# Stepwise redesign of a three-helix minibinder against a spore coat protein U-like protein

The target is the spore coat protein U-like protein from Arenicella, and the sequence used here may be one domain of it: MKHFSKISATFCASLLLSNAAFSATDSDTFEVRVLVADSCEIVANDLDFGTYDPLDAVPLLSAISTIDVECTLLTPFDVGIDAGQNGTGVADRKMIKDGSTETLDYTLGCVLSLPVASAILTNCATNWGNSPGVLGVGGDTFFGLGLGTLVGPLPIVMSGTIALGQDVPTGTYRDNPVTATVTF

The binder is a 70-residue minibinder made of three helices, and its starting sequence is: QDLLDRGMDLLDQIGINQMILANSDDPEEQEEAEERIRELIEEMKEVYEEYLATGDPDAEQNFYDRLLNQ

Modelled complex:
Amino acid sequence: MKHFSKISATFCASLLLSNAAFSATDSDTFEVRVLVADSCEIVANDLDFGTYDPLDAVPLLSAISTIDVECTLLTPFDVGIDAGQNGTGVADRKMIKDGSTETLDYTLGCVLSLPVASAILTNCATNWGNSPGVLGVGGDTFFGLGLGTLVGPLPIVMSGTIALGQDVPTGTYRDNPVTATVTF
Amino acid sequence: QDLLDRGMDLLDQIGINQMILANSDDPEEQEEAEERIRELIEEMKEVYEEYLATGDPDAEQNFYDRLLNQ
């Protein structure tokens, strides 16, 4: 008697082979991509000298503000400041008296301090200007490398100075707008 | 560890090439120094990416701290 369990086993094996033939496949590939671009943001804060007394015995009135910059990590950037509205260039900045033609000379410079990107030359300490150099060499802008977005915006300390002994009429003096620009 | 040290070496080389740009009278030397600074910035980006790939949960913060505190 050989027709019972061995025939059933052979039939089961044939069904398994039929299932294996069902496994034909075809495939293709595709690319997934994105461009992550370099980016910077800038916020310029007002600089207010407060009260200027031209009869003061000290030679300078100074004030501090910041220009806050946030750039993507290791993005090279320059921060320039224009000459304002009332002078002839970045070495000749003037505020103007409200409703008048009277002017008051002032200067802007950066205070070179950490925590901007280290080992970087920058040339904005005297008459912070708007003419970039080459990777921090030459020019009159602030040059840096982005520190990324993790730490938030970095303040670049801006110092303003009014030389004393300018004999000008009383009143409120302004230079507005003064434009700071990040180039990247 | 070695990746952070490599990052610092790349920063030092950027500074050296800035000094060459500032002090050289040779236009070809200036152009080479400029190109070298751009290459070093790209190498620093590669070092950062490799450091992230180590899986250190503090990798991004450690890299930022090194750049800030040099």
């Amino acid at each position: 008697m050989k027709h019972f369990s061995k025939i059933s086993a052979t039939f089961c094996a044939s069904l398994l082979l039929s299932n294996a033939a069902f496994s034909a496949t075809d495939s293709d590939t595709f690319e997934v991509r994105v461009l992550v671009a370099d980016s910077c943001e800038i916020v310029a804060n007002d600089l207010d000298f407060g009260t200027y007394d031209p009869l003061d015995a000290v030679p300078l009135l100074s004030a501090i503000s910041t220009i806050d910059v946030e750039c993507t990590l290791l993005t090279p950037f320059d921060v320039g400041i224009d000459a304002g509205q009332n002078g002839t260039g970045v070495a000749d900045r003037k505020m103007i008296k409200d409703g008048s033609t009277e002017t008051l000379d002032y200067t802007l410079g950066c205070v070179l301090s950490l925590p901007v990107a280290s080992a970087i030359l920058t040339n904005c300490a005297t008459n912070w200007g708007n003419s970039p150099g080459v990777l921090g060499v030459g020019g009159d802008t602030f040059f840096g490398l982005g520190l990324g977005t993790l730490v938030g915006p970095l303040p670049i300390v801006m110092s303003g100075t009014i030389a004393l002994g300018q004999d000008v009429p009383t009143g409120t003096y302004r230079d507005n707008p003064v434009t700071a620009t990040v180039t990247f | 560890q070695d990746l952070l040290d490599r990052g610092m070496d790349l920063l030092d080389q950027i500074g050296i090439n800035q000094m060459i740009l500032a002090n050289s009278d040779d236009p070809e030397e200036q152009e080479e120094a400029e190109e070298r600074i751009r290459e070093l910035i790209e190498e620093m980006k590669e070092v950062y990416e490799e450091y992230l790939a180590t899986g250190d949960p503090d990798a991004e913060q450690n890299f930022y701290d090194r750049l800030l505190n040099q």

The structures and the binding outcomes in this example were all computed by a model; nothing was measured. Whether any of these designs binds in reality is unknown.

The target site is largely greasy. Leu74, Thr75, Pro76, Phe143, Leu145 and Leu154 lie in strands, while the surrounding loops supply Leu73, Pro115, Ser118, Ala119, Ile120, Leu121, Val134, Leu135, Gly136, Val137, Leu147, Leu150 and Val151. Asp38, also in a loop, is the only charged residue in the site.

In the starting model, each binder helix covers its own part of this surface. In helix 1, Gln18 lies against Ile120, Leu121 and Val137, and its side chain hydrogen-bonds to the backbone of Leu121 and Leu135; Leu21 also touches Val137. In helix 2, Glu34 meets Val134, Ile37 and Arg38 meet Leu135, Ile41 sits on Pro76 and Leu145, Met44 and Lys45 cover Leu74, and Tyr48 reaches Leu73. In helix 3, Glu60 contacts Leu150, Phe63 contacts Leu73, Tyr64 spans Leu147, Leu150 and Val151, Leu67 rests on Leu147, and Leu68 touches Pro115 and Leu147.

Each step below was compared with the template, meaning the best design up to that point. A variant became the new template only if it ranked higher.

1. Step 1 made the substitution E34D in helix 2. The variant ranked far lower than the template, which was kept. Glu34 of the binder had rested against the target's Val134. With Asp34 the model found no dependable placement for the binder, so no new contact can be described. Aspartate keeps the negative charge but is shorter, so lost reach toward Val134 is a possible reason.

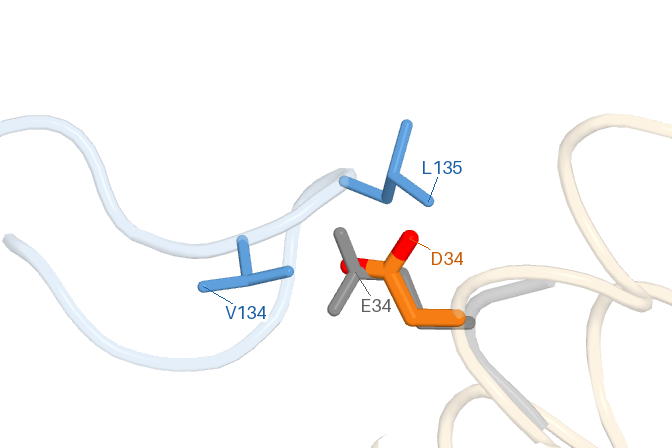
Close-up of E34D, with the old side chain in gray, the new one in orange, and target residues Val134 and Leu135 in blue. Only one of the repeated predictions is pictured each time, with dashes for its possible hydrogen bonds; some don't hold up in repeat predictions, and the text doesn't count them.

2. Step 2 made the substitution L11I in helix 1. It is predicted to be harmless: the variant ranked about level with the template, which stayed in place. Leu11 had only grazed the target's Ser118 and Ala119, and Ile11 only grazed Ala119. The two side chains are alike in size and greasiness, which probably explains why so little changed.

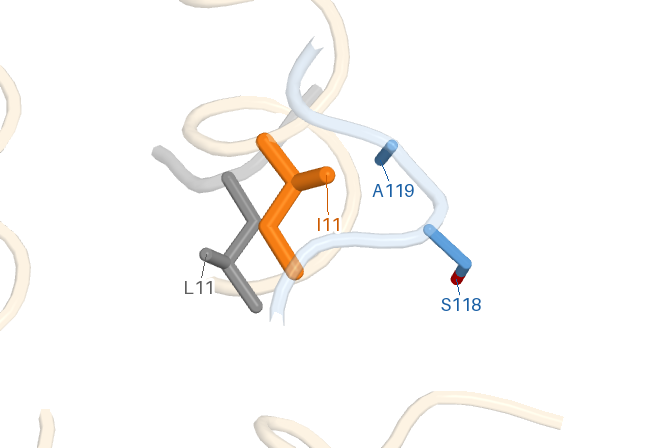
Close-up of L11I, with target residues Ser118 and Ala119.

3. Step 3 made the substitution L67R in helix 3. The predicted effect is strongly negative, and the template was retained. Leu67 had nestled against the target's Leu147, greasy side chain to greasy side chain. The model could not place the Arg67 variant with any confidence. A likely reason is that a charged side chain is a poor partner for Leu147.

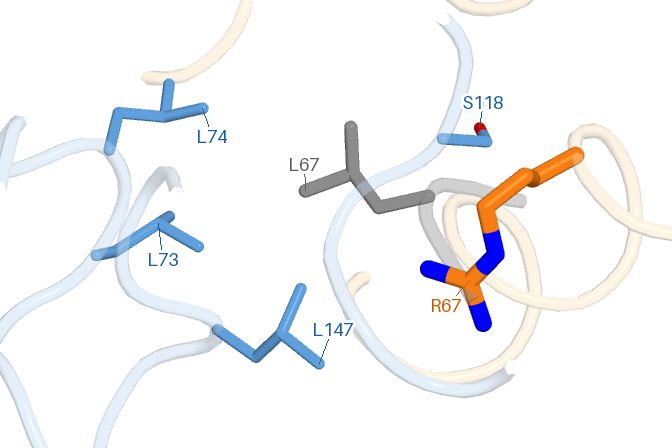
Close-up of L67R, with the variant laid onto the earlier design's pose and target residues Leu73, Leu74, Ser118 and Leu147 drawn.

4. Step 4 combined Q18V + Y48M + Q70N, in helix 1, helix 2 and the C-terminal loop. The trio is computed to be highly unfavorable, so the template did not change. Gln18 had supplied both packing and side-chain hydrogen bonds to the backbone of Leu121 and Leu135, Tyr48 had covered Leu73, and Gln70 had lightly touched Ser118 and Ala119. No trustworthy arrangement emerged for the new residues. Valine's side chain cannot form hydrogen bonds, which may have contributed, but the step does not separate the three changes.

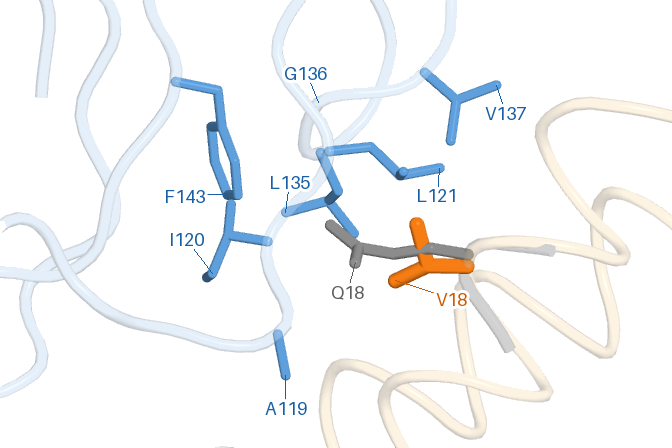
Close-up of Q18V, with the variant laid onto the earlier design's pose and target residues Ala119, Ile120, Leu121, Leu135, Gly136, Val137 and Phe143 drawn.

5. Step 5 combined L11A + I41A + Q70Y. This variant is predicted to bind far more weakly than the template, which was kept. Ile41, in helix 2, had filled space against the target's Pro76 and Leu145, whereas Leu11 and Gln70 had made only glancing contact with Ser118 and Ala119. The model offered no reliable pose for the variant. Alanine is much smaller than isoleucine, so a poorly filled surface at Pro76 and Leu145 is one plausible cause, though the other two changes could share the blame.

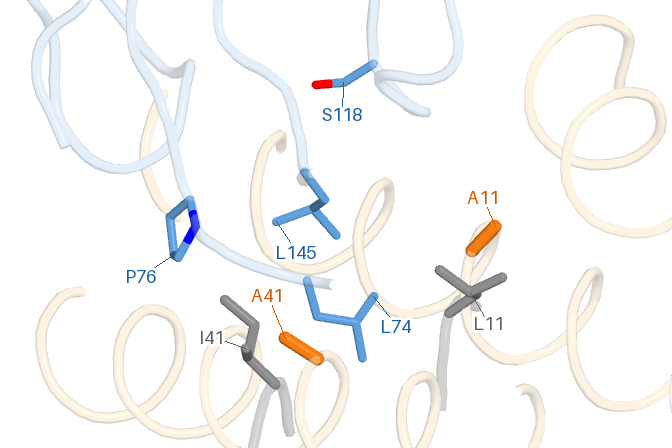
Close-up of I41A and L11A, with target residues Leu74, Pro76, Ser118 and Leu145.

6. Step 6 combined Q18E + L21K + L67M. The combination is predicted to be severely harmful, and the template stood. Gln18 had its packing and hydrogen bonds as before, Leu21 had sat on the target's Val137, and Leu67 had covered Leu147. The binder could not be positioned with confidence once all three were changed. Two of the substitutions bring charge to a mostly greasy surface, which may be the problem; the share due to each remains unresolved.

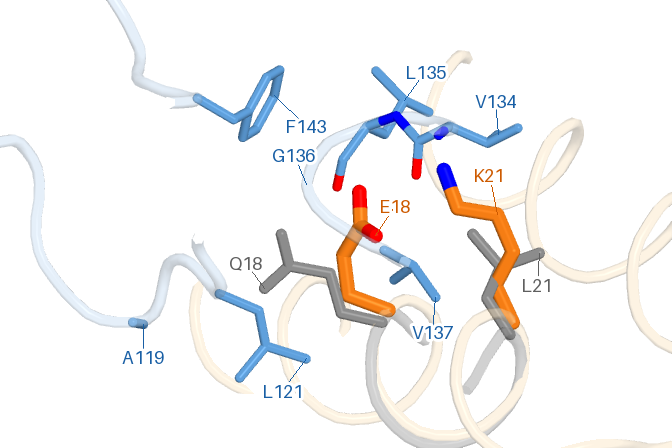
Close-up of Q18E and L21K, with the variant laid onto the earlier design's pose and target residues Ala119, Leu121, Val134, Leu135, Gly136, Val137 and Phe143 drawn.

7. Step 7 combined L11K + E60Q + F63E. It ranked far below the template, which was carried on unchanged. Leu11 had skimmed Ser118 and Ala119, Glu60 had lain on Leu150, and Phe63 had lain on Leu73. The model gave no settled complex for the variant. Replacing aromatic Phe63 with a charged glutamate beside Leu73 is a reasonable suspect, but the step cannot single it out.

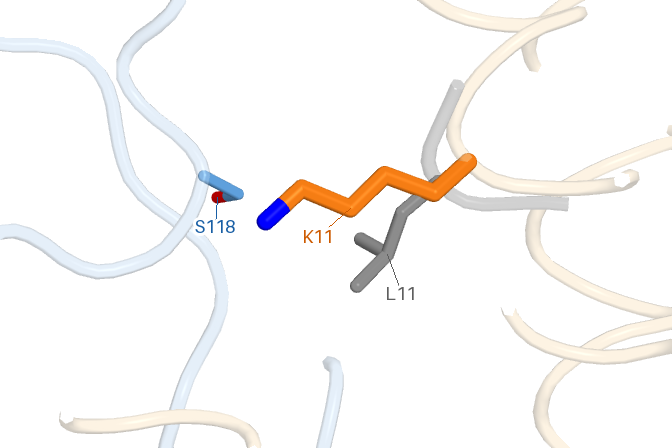
Close-up of L11K, with target residue Ser118.

8. Step 8 combined Q18E + F63Y + L68R. Again the predicted effect is negative by a wide margin, leaving the template as it was. Besides Gln18 and Phe63, whose contacts were unchanged from the start, this set altered Leu68 of helix 3, which had touched Pro115 and Leu147. The resulting pose was too uncertain to interpret. Charge introduced at positions 18 and 68 may suit the neutral neighbors there poorly, but the three effects cannot be told apart.

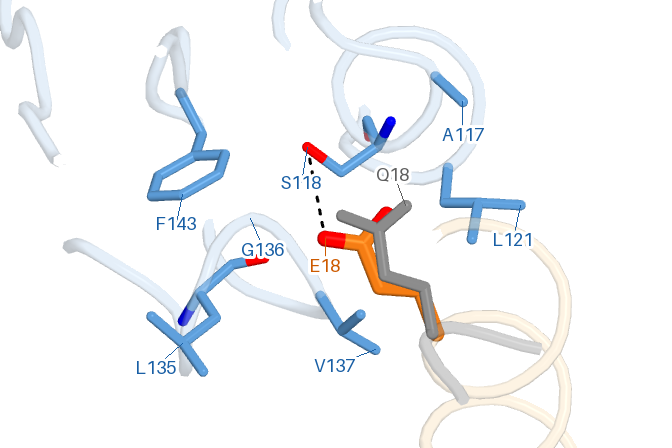
Close-up of Q18E, with target residues Ala117, Ser118, Leu121, Leu135, Gly136, Val137 and Phe143.

9. Step 9 combined L21V + K45V + L68W + Q70K. The four together are computed to be very unfavorable, and the template remained. Leu21 had met Val137, Lys45 had lain along Leu74, Leu68 had touched Pro115 and Leu147, and Gln70 had brushed Ser118 and Ala119. No contacts can be read for the replacements, because the model was unsure where the binder sits. The new residues stay greasy at positions 21 and 68, so a change in size or shape may matter there, but nothing in this step isolates a cause.

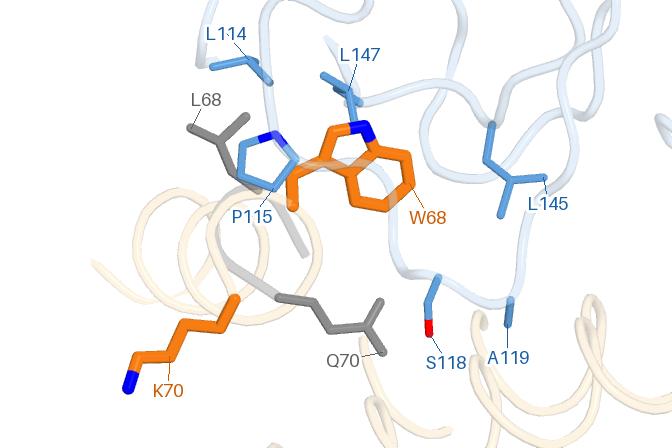
Close-up of L68W and Q70K, with target residues Leu114, Pro115, Ser118, Ala119, Leu145 and Leu147.

10. Step 10 made the substitution I37W in helix 2. It is predicted to be very harmful, and the template was not replaced. Ile37 had packed against the target's Leu135. The Trp37 variant gave no convincing pose. Tryptophan is also greasy but far bulkier, so there may simply be too little room for it beside Leu135.

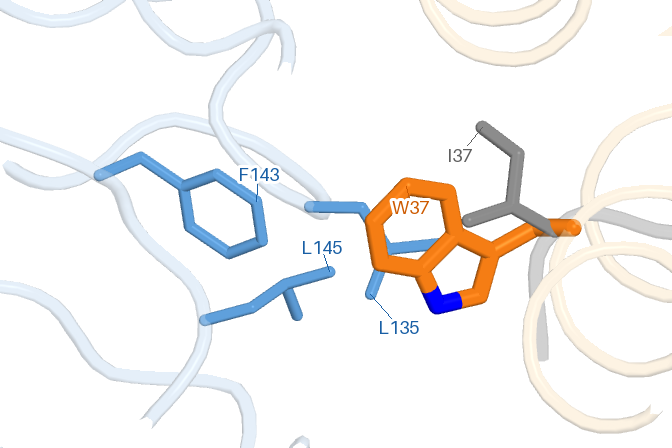
Close-up of I37W, with target residues Leu135, Phe143 and Leu145.

11. Step 11 made the substitution G15K in helix 1. The variant ranked higher than the template and became the new one. Gly15 had no side chain to offer and came only marginally near the target's Ala119. Lys15 forms a side-chain hydrogen bond to the backbone of Ala119. That added polar contact probably accounts for the gain, since this was the only substitution made.

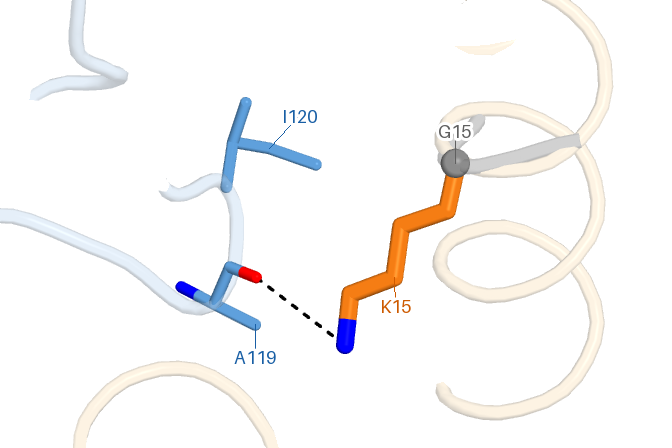
Close-up of G15K, with target residues Ala119 and Ile120.

12. Step 12 combined K45R + F63L + D65N on the Lys15 template. The set is predicted to be helpful, and all three substitutions were carried forward. Lys45 had lain on the target's Leu74; Arg45 keeps that contact and adds a salt bridge with Asp38. Phe63 had been on Leu74, while Leu63 sits on Leu73. Position 65 had no steady target contact before or after, and Tyr48 no longer packed on Leu73. The pairing of opposite charges at Asp38 is the clearest candidate for the improvement, though the three were not tested separately.

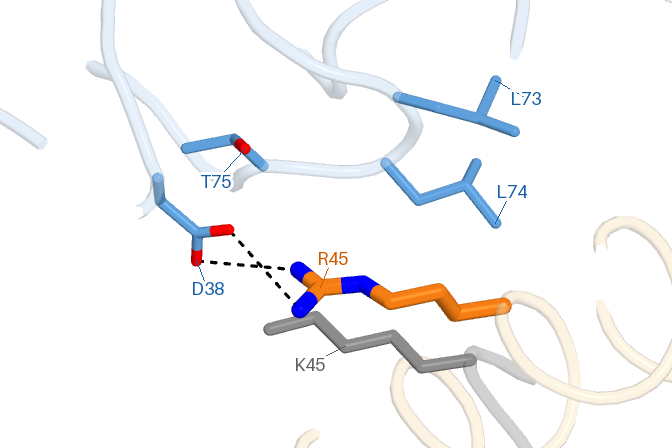
Close-up of K45R, with target residues Asp38, Leu73, Leu74 and Thr75.

13. Step 13 combined L40S + M44A + Y48F + Y64V. This variant is predicted to bind more tightly than its template, and it took over that role. Phe48 packs on the target's Leu74, where Tyr48 had made only loose contact with Leu73 and Leu74. Val64 covers Leu150 and Val151, where Tyr64 had covered Leu147 and Val151. Ala44 touches Leu74 more lightly than Met44 did, position 40 stayed clear of the target, and Gln18 gave up its packing on Ile120. Dropping the tyrosine hydroxyls may suit these greasy neighbors, but the credit belongs to the group.

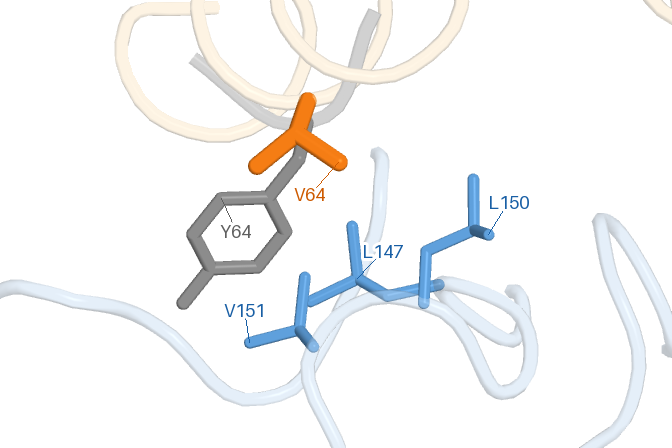
Close-up of Y64V, with target residues Leu147, Leu150 and Val151.

14. Step 14 combined L11V + K15Y + E34G + L67N. The variant ranked far lower, so the template from step 13 was kept. In that template Leu11 packed on the target's Leu74 and Ile120, Lys15 on Ile120, Glu34 on Val134, and Leu67 on Leu147. The model lost its confident placement when all four changed. Glycine leaves no side chain to face Val134, and asparagine is polar where Leu147 is greasy; either could contribute, with neither proven.

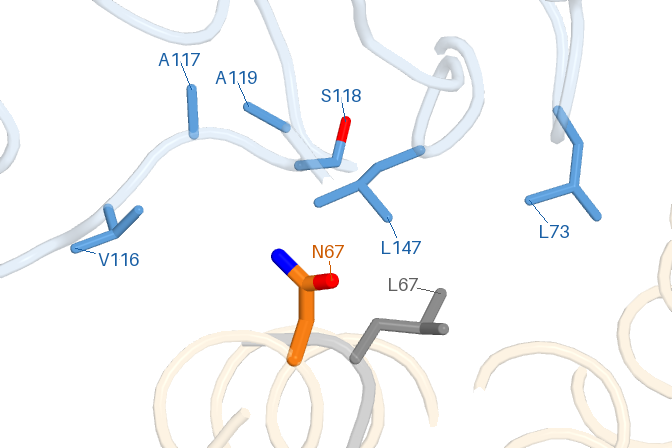
Close-up of L67N, with target residues Leu73, Val116, Ala117, Ser118, Ala119 and Leu147.

15. Step 15 made the substitution E49A in helix 2. It is predicted to be harmful, and the template was retained. Neither Glu49 nor Ala49 had a steady contact with the target. Elsewhere, the Gln18 side chain gained a hydrogen bond to the backbone of Leu121 and Ala22 came to rest on Val137, while Ile41 lost Leu145 and Arg45 lost its hydrogen bond to the backbone of Leu73. These mixed shifts do not clearly explain the lower rank.

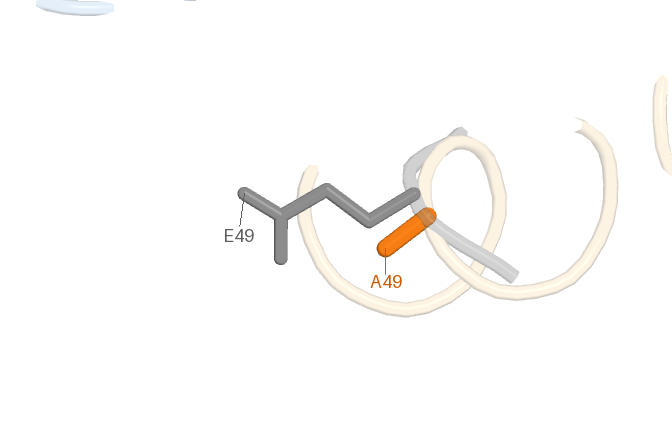
Close-up of E49A, where no target residue is close enough to be drawn.

The best design overall is the template set in step 13, which carries G15K + L40S + M44A + K45R + Y48F + F63L + Y64V + D65N and ranked far higher than the start: QDLLDRGMDLLDQIKINQMILANSDDPEEQEEAEERIRESIEEAREVFEEYLATGDPDAEQNLVNRLLNQ

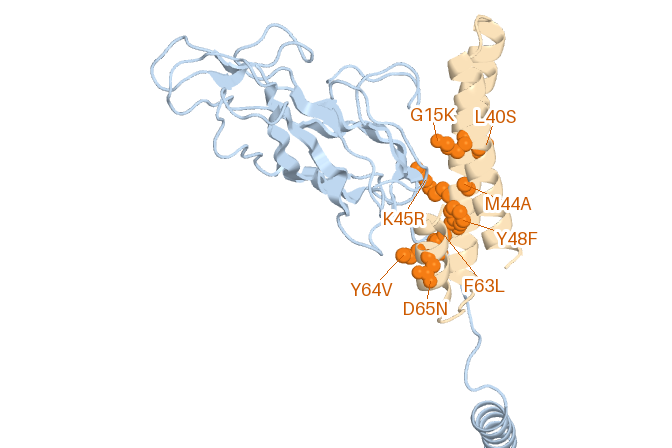
The whole final complex, with the target in pale blue, the binder in pale orange, and the side chains that differ from the start shown as orange spheres.

What this target wants from a binder, as far as the predictions go, is a greasy face with a few well-placed polar groups. Along helix 2, they favor isoleucine at position 37 against Leu135, where tryptophan alone was very harmful. They also favor keeping isoleucine at 41, over Leu74, Pro76 and Leu145, though alanine there was tested only alongside other changes. On helix 3, leucine at 67 suits Leu147: arginine alone was very harmful, and the sets containing methionine or asparagine also failed. Leucine at 63 and valine at 64 belong to sets that helped, so small greasy residues look suitable near Leu73, Leu150 and Val151.

Polar groups seem to pay where they have a definite partner. Lysine at 15 improved the design by itself, reaching the backbone of Ala119. Arginine at 45 can pair with Asp38 while still covering Leu74, although its gain was shared. Glutamine at 18 hydrogen-bonds to the target backbone, and every set that replaced it, with valine or glutamate, did badly. Glutamate at 34 is best left alone, since even aspartate was very harmful.

The predictions advise against placing charge opposite Leu147, and against assuming that any greasy residue will do, because size appears to matter too. Position 11 accepts isoleucine in place of leucine. Position 49 is a reminder that a residue without steady target contact can still affect the predicted result.